# Fitting a helical minibinder to an acidic site on a methyltransferase

How do you bind a surface where greasy side chains sit right beside carboxylates? This site on a type 11 methyltransferase from Bacteroidota has hydrophobic strand residues flanked by an acidic loop and an acidic C-terminus. A binder has to cover the nonpolar part without stripping water from charges it cannot pair.

Target sequence: MIKVFKTNVNHPTDSDYLLEKVLMEKYPGFKINFDLEDCDNILRMEGSDFSTNDVVVLLDSCGFLCEELE

Starting minibinder, 75 residues: SLQAEIEEKQRDIEKFSRIFVPYTRLLAAVLAQGAGSPRNQAEIVRFQRRIIMSADIVIELHEDIRALRAEIAQQ

This is the structural model for those sequences.
Amino acid sequence: MIKVFKTNVNHPTDSDYLLEKVLMEKYPGFKINFDLEDCDNILRMEGSDFSTNDVVVLLDSCGFLCEELE
Amino acid sequence: SLQAEIEEKQRDIEKFSRIFVPYTRLLAAVLAQGAGSPRNQAEIVRFQRRIIMSADIVIELHEDIRALRAEIAQQ
Repeated sequence: MIKVFKTNVNHPTDSDYLLEKVLMEKYPGFKINFDLEDCDNILRMEGSDFSTNDVVVLLDSCGFLCEELE
Repeated sequence: SLQAEIEEKQRDIEKFSRIFVPYTRLLAAVLAQGAGSPRNQAEIVRFQRRIIMSADIVIELHEDIRALRAEIAQQ
């Protein structure tokens, strides 16, 4: 399952923290990356079945907004 | 099951294919207006990135389905 989110994560320090300390811990074995060169600050996640809402809530708990593309 | 995985990937193909087509139309519209302004250049880059990202994902999913079908054929 692949989901892509636009986010307001716009600095490498924040994306590195979220990836290494939050997302990889919650979603072990997932393929997860940020593309901050994209004007929408794209987050891509690929793995076993997972919920958009869980990702939205998780990023919100860290002070960030995200929304699944389309 | 392997068939359930194929069906999930087929749904993802449909999802990302729905993104690809509208961005192609948006890109064509912005190019028709002319690429001379910084705003139009930014929109061109944004739409191109969406097209490329969606196409890459669809290609990955098709390769995954091909592999799963080959695995089923060996059963």

All structures and binding outcomes here are computed predictions, with no experimental measurement behind them. Each variant is compared with the parent, meaning the best design so far, and mutations are always in the binder.

## The hydrophobic strand and the acidic loop

The first variant combines p.Phe16Trp and p.Arg50Lys. Phe16, on binder helix 1, rests against target Ile2 and Val4. Arg50, on helix 2, forms salt bridges with target Asp38 and Asp40 and leans on Ile42. Here is the call for the pair: predicted binding is sharply down. The model cannot place the binder reliably. Either the bulkier ring or the loss of arginine's guanidinium group could be responsible.

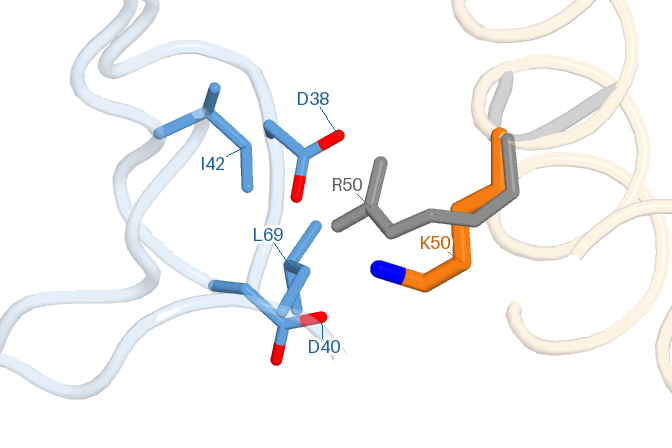
The p.Arg50Lys site, with the variant laid onto the parent's pose: old side chain in gray, new in orange, and target Asp38, Asp40, Ile42 and Leu69 in blue. Here and below, any dashes link polar atoms that lie close in one sampled model; the discussion ignores those that don't recur across predictions.

Next, p.Arg46Leu replaces a helix 2 arginine that lies against target Cys39 and pairs with Asp40. The predicted verdict is greatly reduced binding. No dependable complex emerges, plausibly because leucine offers the loop's carboxylate neither a charge nor a hydrogen bond.

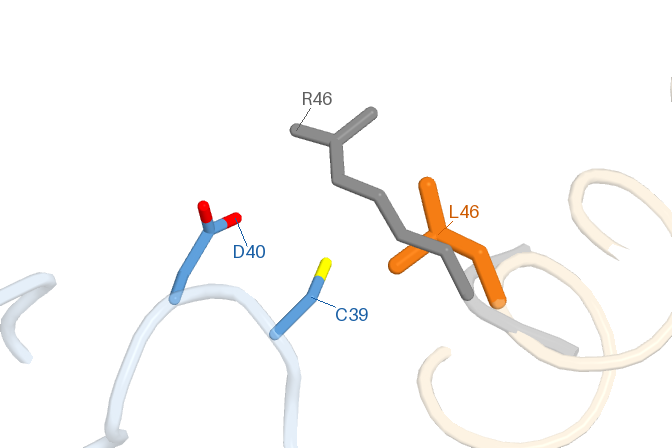
Binder p.Arg46Leu with target Cys39 and Asp40.

With p.Phe16Tyr, the ring covering target Ile2 and Val4 gains a hydroxyl. Per the model, this probably impairs recognition of the target severely. The binder's position becomes uncertain. A likely explanation is that this nonpolar spot has little room for a hydroxyl and no good partner for it.

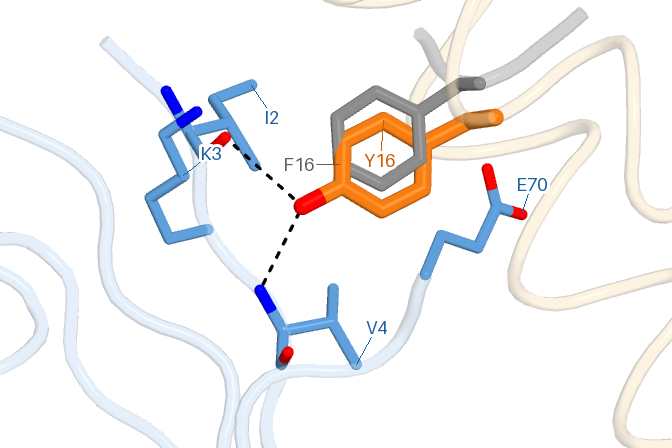
Binder p.Phe16Tyr with target Ile2, Lys3, Val4 and Glu70.

On helix 2, p.Phe47Tyr and p.Met53Leu come together. Phe47 has no persistent contact with the target, while Met53 sits on target Val4. The model says the pair probably boosts affinity, so this becomes the parent. Tyr47 also stays clear of the target, and Leu53 grazes target Val4, Ile42 and Leu69. Leucine is less flexible than methionine and may cost less to hold in place, but the contacts don't explain the gain, and neither mutation can be credited alone.

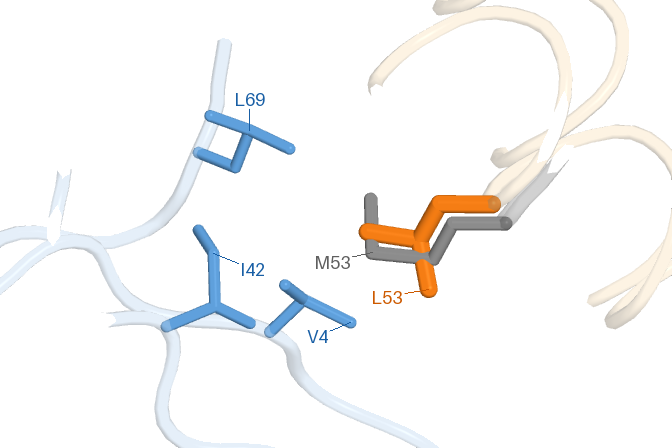
Binder p.Met53Leu with target Val4, Ile42 and Leu69.

## Salt bridges to the loop and the sheet

In this parent, binder Arg50 pairs with target Asp38 and Asp40 and lies along Ile42 and Leu69. Now, when it comes to p.Arg50Leu, predicted binding gets much worse. The model finds no convincing arrangement for the complex. Leucine might suit the hydrophobic neighbors, which suggests that arginine's charge or reach is what matters.

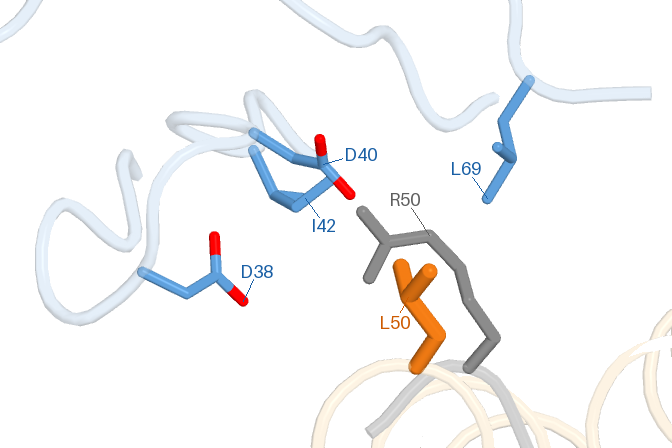
Binder p.Arg50Leu with target Asp38, Asp40, Ile42 and Leu69.

On binder helix 1, Lys9 forms a salt bridge with target Glu46. The p.Lys9Phe variant is one to drop, as it is predicted to bind far worse. It has no well-defined docking position. Putting a large nonpolar ring beside a carboxylate, in place of its counter-charge, is probably costly.

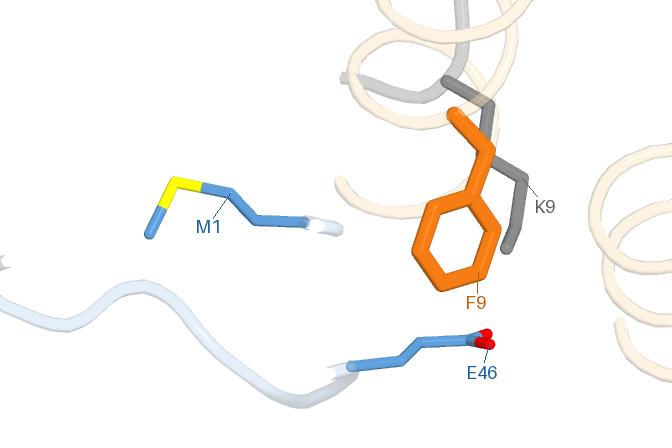
Binder p.Lys9Phe with target Met1 and Glu46.

The mutation p.Arg49Leu replaces the helix 2 arginine that bridges to target Asp35 and Asp38. The model's call: binding is way down. The complex is too uncertain to read contacts from, but a short, branched hydrocarbon may fit poorly against this polar loop.

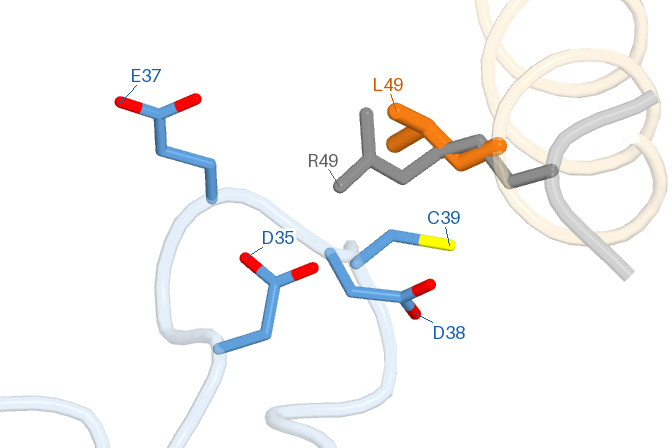
Binder p.Arg49Leu with target Asp35, Glu37, Asp38 and Cys39.

Then p.Arg46Tyr revisits the arginine that touches target Cys39 and pairs with Asp40, close to the target's positive Lys6. The computed verdict is reduced binding. Tyr46 lies against Cys39 and Asp40 and hydrogen bonds to the latter. Elsewhere, binder Lys15 loses its hydrogen bond to the target Ile2 backbone, and binder Arg50 comes off target Ile42. A neutral hydrogen bond seems to replace the salt bridge only partly, which fits the larger loss with leucine.

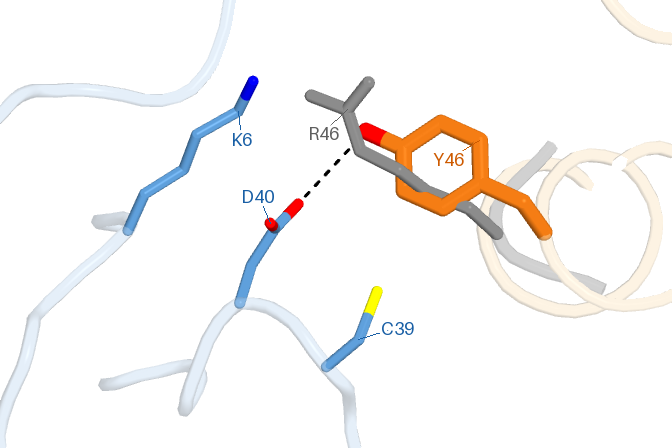
Binder p.Arg46Tyr with target Lys6, Cys39 and Asp40.

## From the target's tail across the sheet

On helix 1, p.Ile19Met changes a residue resting against the target's C-terminal Glu70. Per the model, it probably enhances recognition of the target, and it is carried forward. Met19 brushes target Leu69 and Glu70, while binder Arg50 loses contact with target Ile42. Such light contacts hardly explain the gain, though methionine's longer reach or better fit in a helix may help.

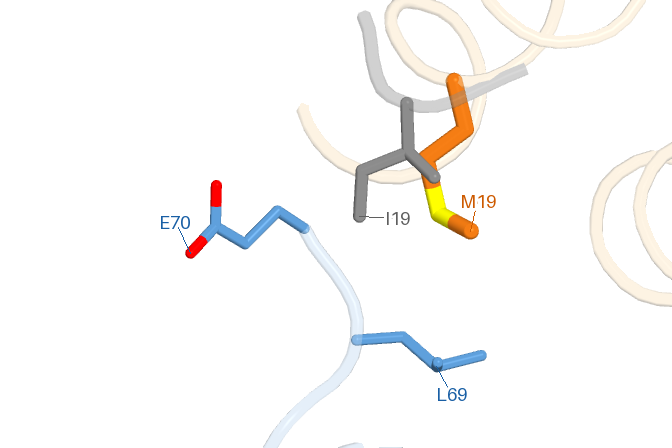
Binder p.Ile19Met with target Leu69 and Glu70.

The next variant joins p.Phe16Ala with p.Arg49Tyr. Phe16 covers target Ile2 and Val4, and Arg49 now pairs with target Asp35 and Glu37 while touching Asp38. The prediction is that this combination probably lowers affinity a great deal. The binder has no clear place on the target. Alanine would leave the hydrophobic patch uncovered and tyrosine may sit awkwardly on the loop, but the effects can't be separated.

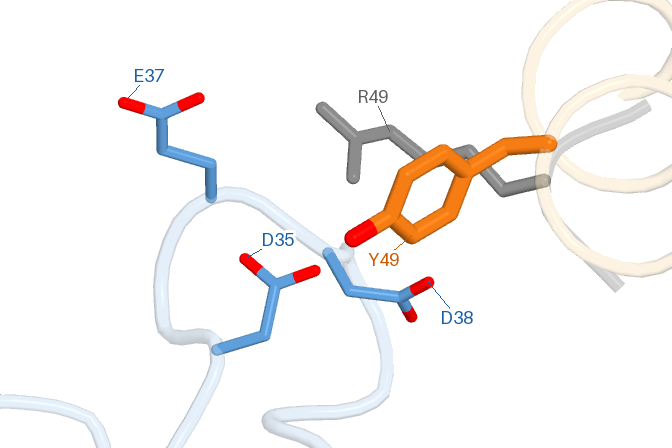
Binder p.Arg49Tyr, with the variant laid onto the parent's pose, beside target Asp35, Glu37 and Asp38.

Binder Leu61 meets target Ile2 from helix 2. When it comes to p.Leu61Phe, modelled binding gets far worse. No trustworthy placement results. Both side chains are hydrophobic, so the ring's size or shape is the likely problem.

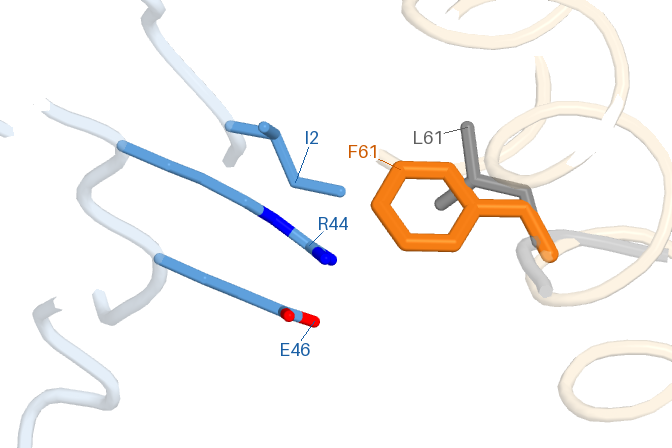
Binder p.Leu61Phe, with the variant laid onto the parent's pose, beside target Ile2, Arg44 and Glu46.

A turn further along, binder Asp64 sits near another negative charge, target Glu46. The p.Asp64Tyr variant is a drop, expected to bind worse. Tyr64 lies against Glu46 and hydrogen bonds to it, but binder Lys9 loses its salt bridge to that same glutamate. The new contact may simply displace a more useful one.

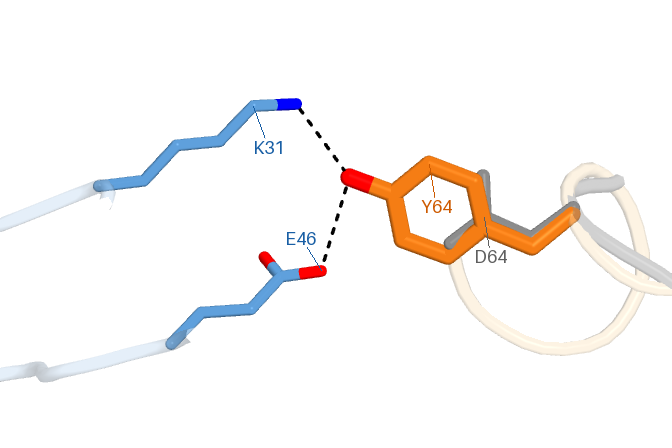
Binder p.Asp64Tyr with target Lys31 and Glu46.

## The rim: the target's termini and the loop edge

The mutation p.Pro22Lys replaces a helix 1 proline that makes no lasting target contact. Here is the call: predicted binding is up, and this is the new parent. Lys22 hydrogen bonds to the backbone of target Glu70, and binder Leu53 settles onto target Val4. The gain could come from the new bond, from positive charge near the acidic tail, or from ridding the helix of a proline.

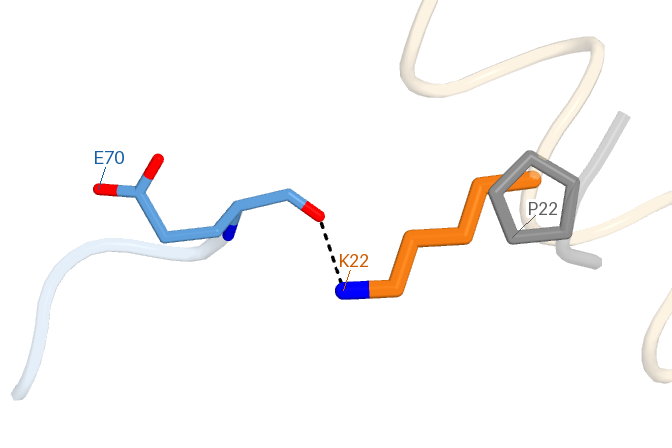
Binder p.Pro22Lys with target Glu70.

With p.Arg49Met, the residue replaced is currently paired with target Asp35 and lies across Glu37 and Asp38. The predicted verdict is essentially unchanged binding, so the parent stays. Met49 rests on target Asp38 and Cys39. Binder Leu53 gains contact with target Ile42, and binder Lys15 is no longer close to target Lys3. Charge therefore looks dispensable at position 49, where a long, flexible chain may do what leucine cannot, although leucine was tried in an earlier parent.

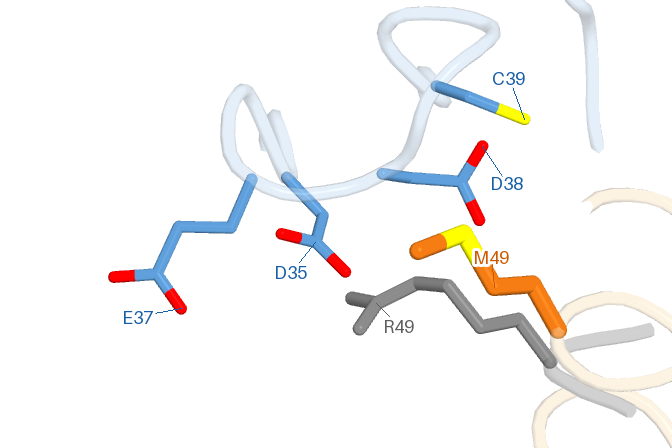
Binder p.Arg49Met with target Asp35, Glu37, Asp38 and Cys39.

On helix 1, p.Glu8Arg reverses the charge of a residue touching target Met1 and lying near target Asp49. Per the model, it probably leaves recognition intact, and the parent is retained. Arg8 only skims Asp49, so any relief from repulsion may be small or offset by losing the Met1 contact.

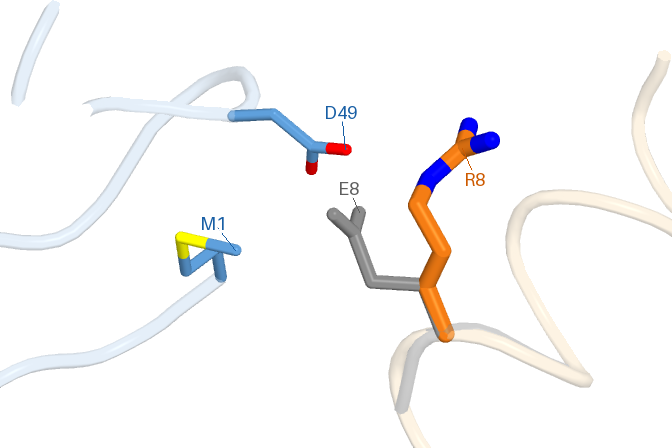
Binder p.Glu8Arg with target Met1 and Asp49.

Also on helix 1, p.Asp12Met is paired with p.Tyr23His. Asp12 touches target Met1 and hydrogen bonds to the Ile2 backbone, while Tyr23 just reaches target Glu70. The model says the pair probably lowers affinity, and it is not kept. Met12 lies against target Met1 and Ile2, and His23 keeps a faint contact with Glu70. Binder Met19 gains contact with Glu70, but binder Glu8, Lys15 and Phe16 lose theirs with target Met1, the Ile2 backbone and Val4, respectively. Losing the hydrogen bonds to the strand plausibly loosens helix 1, though His23 may contribute.

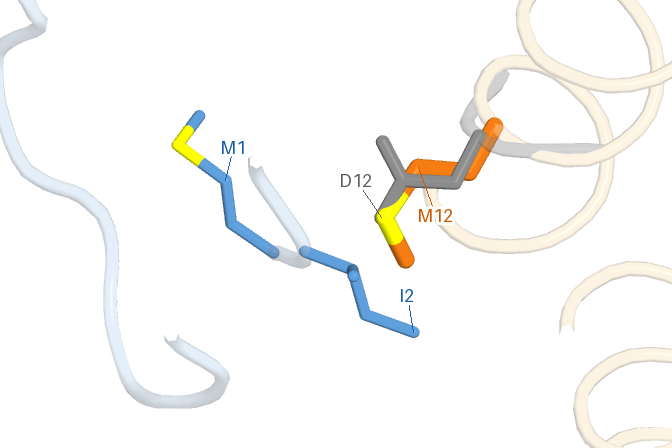
Binder p.Asp12Met with target Met1 and Ile2.

## The whole interface

The best design carries p.Ile19Met, p.Pro22Lys, p.Phe47Tyr and p.Met53Leu. It is predicted to bind far better than the starting design, and its interface is modelled with confidence.

Final sequence: SLQAEIEEKQRDIEKFSRMFVKYTRLLAAVLAQGAGSPRNQAEIVRYQRRIILSADIVIELHEDIRALRAEIAQQ

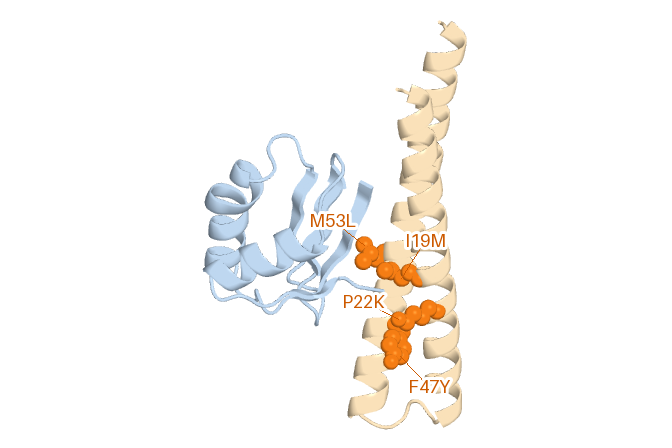
The final complex, with the target in pale blue, the binder in pale orange and side chains that differ from the start as orange spheres.

The predictions favor a closely fitted hydrophobic center, with binder Phe16, Leu53, Ile57 and Leu61 covering target Ile2 and Val4. Beside it, binder Asp12 and Lys15 supply hydrogen bonds to the strand's backbone. Toward the target's tail, they favor a flexible methionine at binder position 19 and lysine over proline at 22.

At the acidic loop, they favor arginine at binder positions 46 and 50, both paired with target Asp40, while position 49 accepts either arginine or methionine. Binder Lys9 also looks worth keeping, although its salt bridge is not among the final design's contacts.

What the predictions disfavor is a hydroxyl on the ring at binder position 16, phenylalanine at 9 or 61, leucine facing the acidic loop, and new contacts that come at the expense of existing salt bridges or backbone hydrogen bonds.